Target, a DUF4256 domain-containing protein from Atopobium: MELSELLAVLQTRFERHTERHPTISWDLVSHAIAASKDAQTALYAMESTGGEPDVIEALATPEYAILFVDCYAKPTKDRTSLCYDHEVLINRKKNPPRSSVEDVIAAWGSSACLLTEAEYHLIQQVVELDTKVSCWVATPQDLRSHGGALFCEKRYGRVFTFHNGADSYYGSRGFRTMVCL

Starting minibinder: GIELGEAKTYEQLLKWAEENPLAEAHYVEMRLDKLLNYIDVDSEKMKEDIEKIEEIIEKMRDR

Modelled complex:
Amino acid sequence: MELSELLAVLQTRFERHTERHPTISWDLVSHAIAASKDAQTALYAMESTGGEPDVIEALATPEYAILFVDCYAKPTKDRTSLCYDHEVLINRKKNPPRSSVEDVIAAWGSSACLLTEAEYHLIQQVVELDTKVSCWVATPQDLRSHGGALFCEKRYGRVFTFHNGADSYYGSRGFRTMVCL
Amino acid sequence: GIELGEAKTYEQLLKWAEENPLAEAHYVEMRLDKLLNYIDVDSEKMKEDIEKIEEIIEKMRDR
């Protein structure tokens, strides 16, 4: 996929969902993408794995005004059936998954990273996510050191944060990344 | 019937899931993963049972 094709896909999605970024122009976004090789690398990987990335204005910080987030409605096979990180992948004795979320994201070779729990809950105020599936989120080290990892979903109109063993994996659990421009 | 925690084989978990269609998918998923940590999947019967369990989980999550 050429950069021009990627930009066209992103622009179409951007303009279709103006509620996600009500004050940000596409011109600002396209210039930011063109200026960042890291963002281009991240967005190619996010789009090619079915992430359907879009800008979520509500996530803006003093440092970054443009933050792309995976906004897919249904995860592709590239996004599911993965355990949380490399450590639990290599230490799982029976029936290990094909890879981990950490290893998949690392292979993209970009600064894209998992959403935190706080970021996930904030995005859910703008985009309805994971009503039939769930989503690994970045897990604080103190919790992870005890063997677990966090995932989120929306059920009954409410966003929940749950926990599971970091080595678990399901066809109904994906992941979402963010890249800052 | 047995309790979920008493399902110690893929066949027993499948039977439990079939008998408890109103259960939350999450509990069946967690039990399936626990079995996958203990039992090698080395027969066609086991693969078939797992596939059927995953189909039931999908139906539960569609509710």
């Amino acid at each position: 996929m050429e950069l021009s094709e990627l930009l066209a896909v992103l622009q179409t999605r951007f303009e279709r969902h103006t509620e996600r970024h009500p004050t940000i122009s596409w011109d600002l976004v396209s210039h930011a993408i063109a200026a960042s090789k890291d963002a281009q690398t991240a967005l190619y990987a996010m789009e090619s794995t079915g992430g359907e990335p879009d800008v979520i204005e509500a996530l803006a910080t003093p440092e970054y005004a443009i933050l792309f987030v995976d906004c897919y409605a249904k995860p592709t096979k590239d996004r599911t059936s993965l355990c949380y990180d490399h450590e639990v992948l290599i230490n799982r004795k029976k029936n290990p998954p094909r890879s981990s979320v950490e290893d998949v994201i690392a292979a993209w070779g970009s600064s894209a990273c998992l959403l935190t729990e706080a970021e996930y809950h904030l995005i859910q105020q703008v985009v309805e996510l994971d009503t039939k599936v769930s989503c690994w989120v970045a897990t604080p080290q103190d919790l992870r050191s005890h063997g677990g990892a966090l995932f989120c979903e929306k059920r009954y109109g409410r966003v929940f944060t749950f926990h599971n063993g970091a080595d678990s994996y399901y066809g109904s659990r994906g992941f979402r990344t963010m890249v800052c421009l | 019937g047995i309790e979920l925690g008493e399902a110690k084989t893929y066949e027993q978990l499948l039977k439990w899931a079939e008998e408890n269609p109103l259960a939350e998918a999450h509990y069946v998923e967690m039990r399936l993963d626990k079995l996958l940590n203990y039992i090698d999947v080395d027969s066609e019967k086991m693969k078939e049972d797992i596939e059927k369990i995953e189909e039931i989980i999908e139906k539960m999550r569609d509710r």

All structures here are computed, and every statement about binding is a prediction from them, not a measurement.

## Mutant 1

With binder edits Y10W, M30H and L36E, the modelled interface deteriorates sharply. In the parent sequence, Leu36 in helix 2 lies against target Asn95 and hydrogen-bonds to it through the backbone, while Tyr10 and Met30 only graze the target. Glutamate may suit this packing site poorly, but the mutant cannot be placed reliably.

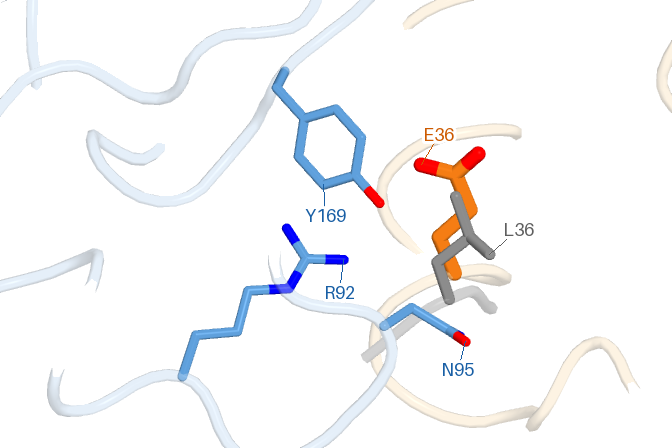
L36E near target Arg92, Asn95 and Tyr169, with the old side chain gray, the new one orange and target residues blue. In every panel, a dashed line is a polar contact in that particular model; the text follows the consensus of the predictions, so the two can differ.

## Mutant 2

E24D with H26Q is predicted to be deleterious. The binder's loop residue Glu24 originally hydrogen-bonds to target Tyr156, and His26 in helix 2 rests on target Phe151. Shortening the acid and removing the ring could disturb either contact, though the new binding geometry is uncertain.

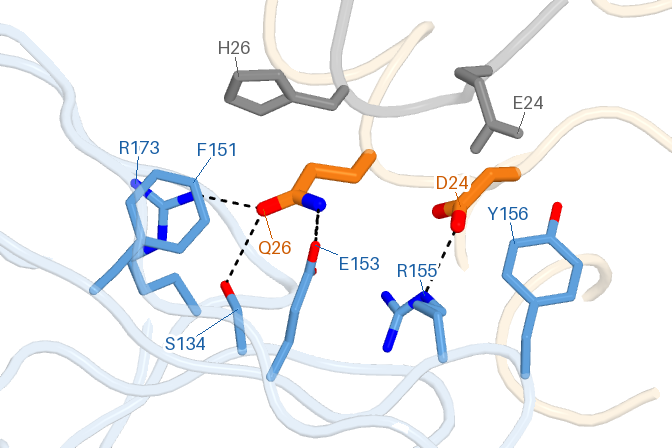
E24D and H26Q near target Phe151, Glu153 and Tyr156.

## Mutant 3

Predicted affinity falls with H26W and N37E. Binder Asn37, in helix 2, hydrogen-bonds to target Asp167, which a glutamate might repel. Tryptophan also adds bulk beside target Phe151. Without a dependable model, neither explanation can be singled out.

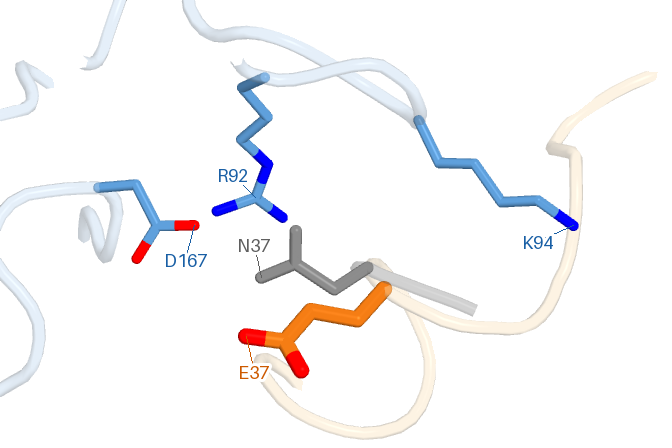
N37E near target Arg92, Lys94 and Asp167.

## Mutant 4

Y38W and D40Y give a predicted loss. Binder Tyr38 only brushes target Lys94, whereas the loop residue Asp40 forms a salt bridge with it. Losing that charge is a plausible cause, although the mutant's position on the target is unresolved.

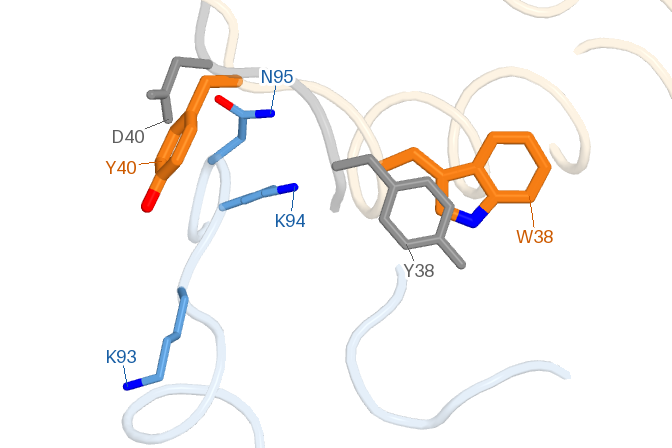
Y38W and D40Y near target Lys93, Lys94 and Asn95.

## Mutant 5

The mutant carrying E29V, N37Q and D40K is predicted to bind much more weakly. Binder Glu29, in helix 2, packs against target Tyr170 and hydrogen-bonds to Ser172, a bond valine's side chain cannot make. D40K also puts a positive charge where target Lys94 had an acidic partner. Both may contribute, but no reliable complex emerges.

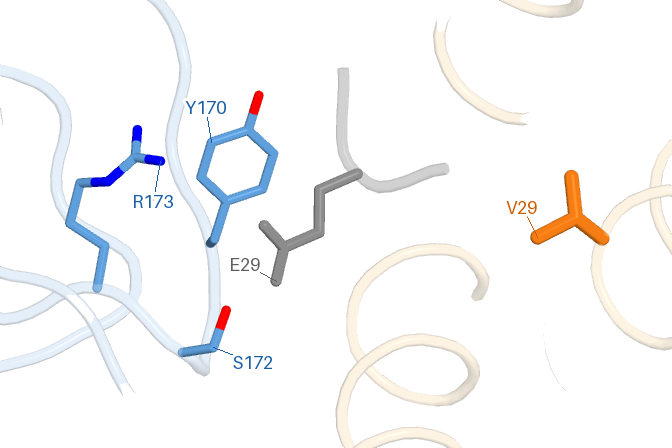
E29V overlaid on the parent pose, near target Tyr170, Ser172 and Arg173.

## Mutant 6

The modelled interface deteriorates with E24P and Y38N. Proline cannot reproduce binder Glu24's side-chain hydrogen bond to target Tyr156, and it restricts the loop backbone. Asparagine replaces a ring with little target contact. The uncertain model leaves the cause open.

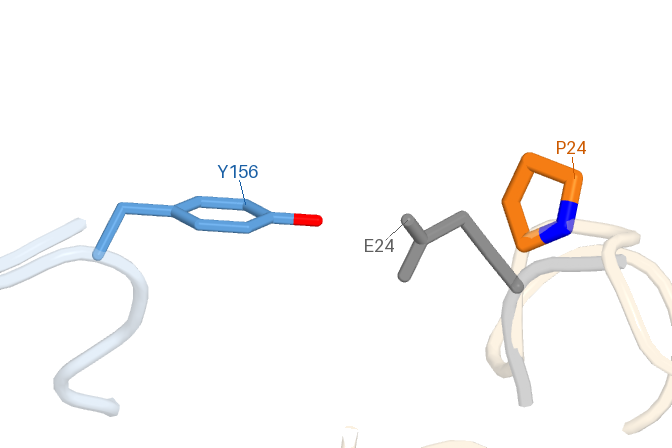
E24P near target Tyr156.

## Mutant 7

Y10K, E24I and D62E together are predicted to be deleterious. Isoleucine removes the polar group at binder position 24, and lysine replaces an aromatic residue in helix 1. D62E, in helix 3, keeps the charge that pairs with target Lys132 but extends its reach. The model is too uncertain to show whether that salt bridge survives.

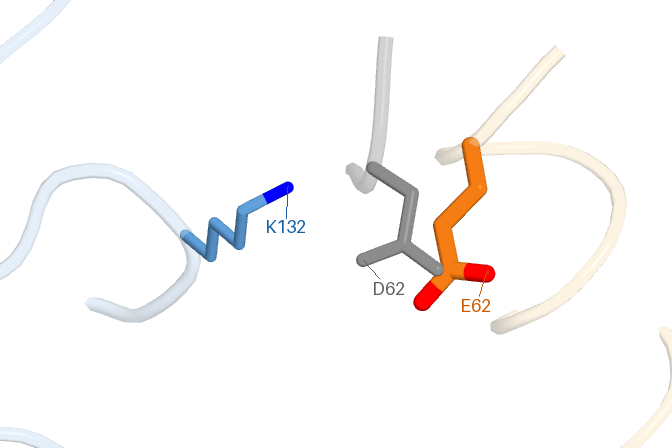
D62E overlaid on the parent pose, near target Lys132.

## Mutant 8

Pairing E24R with D62E brings a large predicted loss. Arginine reverses the charge of the binder residue facing target Tyr156, and the acid facing target Lys132 is again lengthened. The complex is poorly defined, so their effects cannot be separated. None of the edits so far is kept.

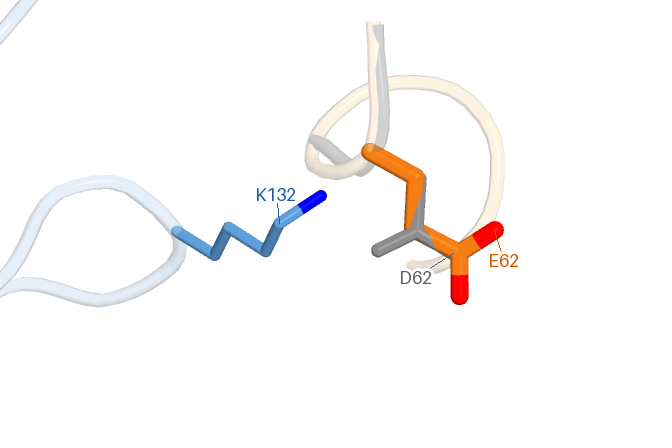
D62E overlaid on the parent pose, beside target Lys132.

## Mutant 9

With E29D, R31Y and E51K, the modelled interface improves greatly. Like the glutamate before it, binder Asp29 packs against target Tyr170 and hydrogen-bonds to Ser172, but it also bonds to the backbone of Gly171 and Ser172. The shorter acid may draw helix 2 closer to this loop, whose backbone NH groups could suit a carboxylate.

Elsewhere, binder Leu36 meets target Tyr169 and binder Ile57 meets target Gly171, while the contacts with target Tyr156 and Phe151 disappear. Binder positions 31 and 51 make no lasting target contact, though indirect contributions remain possible. This mutant becomes the parent sequence.

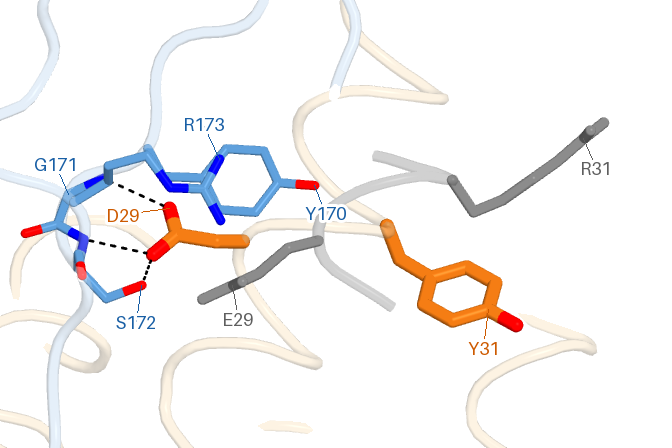
E29D and R31Y, with target Tyr170, Gly171, Ser172 and Arg173.

## Mutant 10

Predicted affinity rises with Y38E and R61Q. In helix 3, binder Gln61 keeps arginine's packing against target Val133 and its hydrogen bond to the Gly171 backbone, but gives up Pro75 and Thr80. Binder Asp62 gains a salt bridge with target Lys74, and Glu38 only skims that protein's Lys94. Both edits make the binder more negative, which may suit these lysines. Both are carried forward.

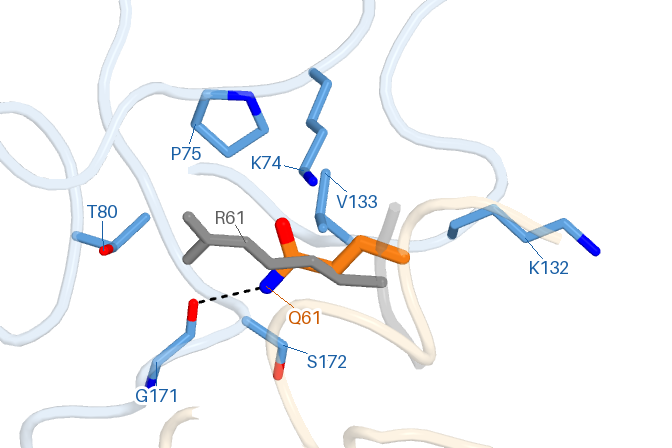
R61Q near target Lys74, Pro75, Val133 and Gly171.

## Mutant 11

H26Q with R63F is predicted to be beneficial. Binder His26 has only glancing contacts in this parent, whereas Gln26 hydrogen-bonds to target Glu153 and packs against Tyr170. At the binder's C terminus, Phe63 trades a backbone hydrogen bond to target Lys132 for packing against it, removing a positive charge as well.

H26Q also appeared in mutant 2, so its value may depend on the accompanying edit or the shifted interface. This mutant is the new parent sequence.

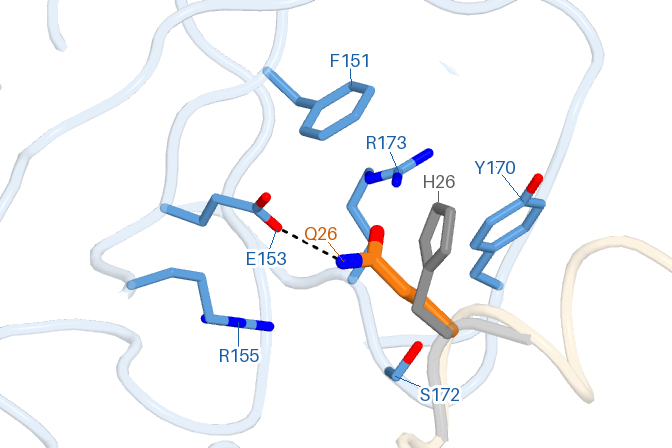
H26Q near target Glu153, Arg155 and Tyr170.

## Mutant 12

Q26D and Q61D make predicted affinity fall steeply. Binder Asp26 sets a negative charge beside target Glu153, where glutamine made a hydrogen bond. Binder Asp61 still touches target Val133 but loses Lys74 and the Gly171 backbone bond. Salt bridges to target Arg155 and Lys74 also go. Both sites seem to prefer a longer side chain that can donate hydrogen bonds.

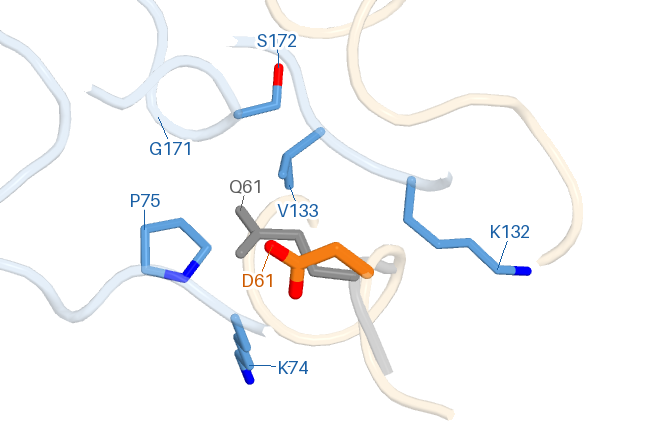
Q61D near target Lys74, Val133 and Gly171.

## Mutant 13

A large predicted loss follows E24L, Q26Y and F63Y. Binder Glu24 now forms a salt bridge with target Arg155, which leucine cannot do. Tyrosine may be too bulky for Gln26's place beside target Glu153, while F63Y adds only a hydroxyl. These remain inferences, since the mutant has no well-defined placement.

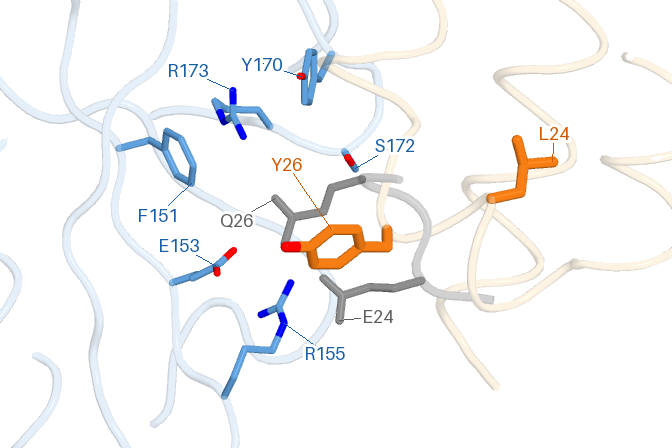
E24L and Q26Y overlaid on the parent pose, near target Glu153, Arg155 and Tyr170.

## Mutant 14

The L36K, I39L mutant is predicted to bind more weakly. Both binder positions keep their backbone bonds to target Asn95, and Lys36 packs against target Asn95 and Tyr169 as leucine did. Farther away, binder Gln26 loses target Tyr170 and binder Glu58 loses target Lys74. The local contacts do not explain the outcome.

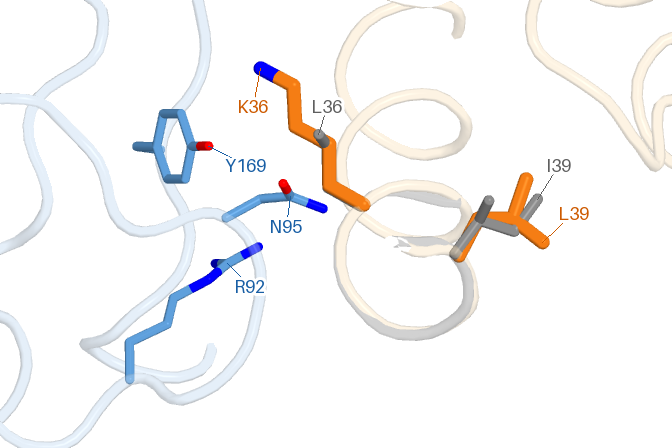
L36K and I39L near target Arg92, Asn95 and Tyr169.

## Mutant 15

With D33H and Q61T, the modelled interface deteriorates. Binder His33, in helix 2, adds packing against target Tyr169 but replaces the salt bridge to Arg92 with a hydrogen bond. The short Thr61 keeps only target Val133. New bonds form elsewhere, yet they apparently cannot offset these losses and those of the Glu24 salt bridge and Gln26's bond to target Glu153.

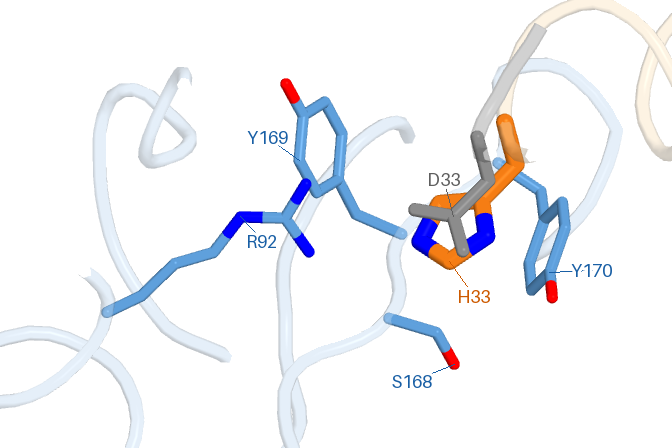
D33H near target Arg92, Ser168, Tyr169 and Tyr170.

## Mutant 16

D29S, N37Q and D62Y are predicted to be deleterious in combination. Binder Ser29 retains target Tyr170 and a hydrogen bond to Ser172, but loses aspartate's bonds to the loop backbone. Tyr62 merely packs against target Lys74, its former salt-bridge partner. Gln37 gains packing against target Arg92, which seems too little to compensate.

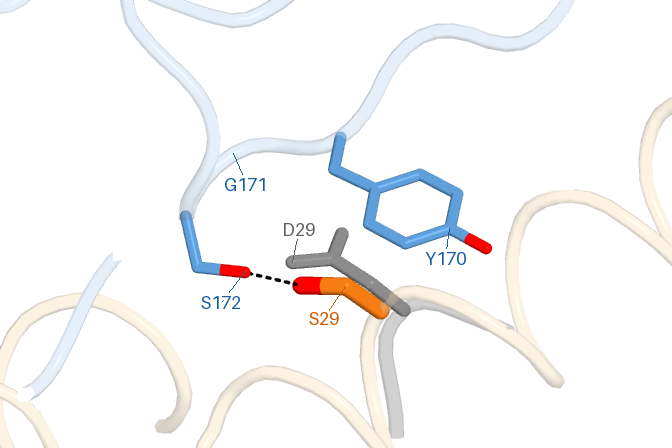
D29S near target Tyr170, Gly171 and Ser172.

## Mutant 17

Predicted affinity falls with D29S, I57V and F63N. Binder Val57 preserves the packing against target Gly171 and Ser172, and Asn63 exchanges packing for a hydrogen bond to target Lys132. Ser29 again lacks the bonds to the target backbone. This recurrence suggests that they matter, although D29S is never tested alone.

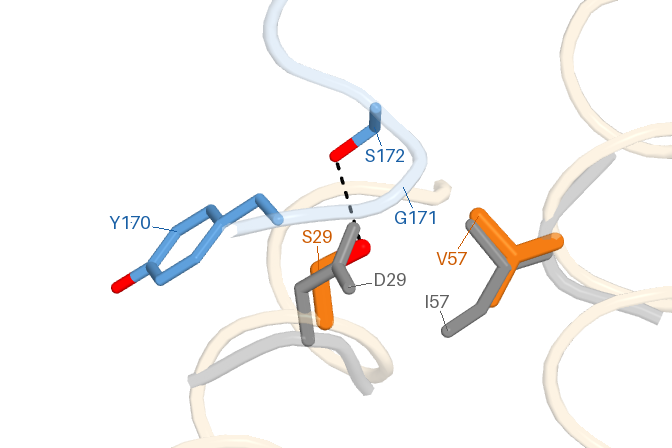
D29S and I57V near target Tyr170, Gly171 and Ser172.

## What the predictions favor

The best design is mutant 11, which carries H26Q, E29D, R31Y, Y38E, E51K, R61Q and R63F. Its complex is modelled with confidence, and it is predicted to bind far more tightly than the starting design.

Final sequence: GIELGEAKTYEQLLKWAEENPLAEAQYVDMYLDKLLNEIDVDSEKMKEDIKKIEEIIEKMQDF

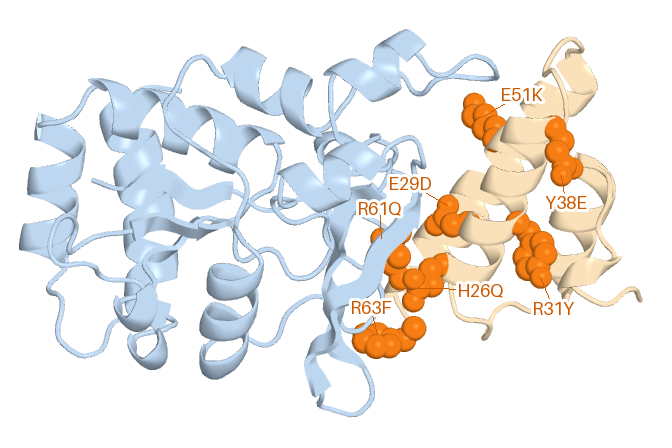
The final complex, with the target pale blue, the binder pale orange and side chains that differ from the start as orange spheres.

The predictions favor a binder that grips the target loop from Ser168 to Ser172, with a short acid at position 29 bonding to its backbone and hydrophobic Leu36 and Ile57 packed alongside. Glutamine suits binder positions 26 and 61, reaching target Glu153 and the Gly171 backbone, respectively.

Around this centre, binder acids meet target bases: Glu24 with Arg155, Asp33 with Arg92, Asp40 with Lys94, Glu58 with Lys74 and Lys77, and Asp62 with Lys74. The binder backbone at 36 and 39 holds target Asn95, and binder Phe63 rests on target Lys132.

Since edits always come in groups, individual preferences remain inferences. The models argue against removing or reversing those acidic charges, placing an acid beside target Glu153, or putting a charge at binder position 36. They also disfavor bulky rings at position 26, serine or valine at 29, and short side chains at 61.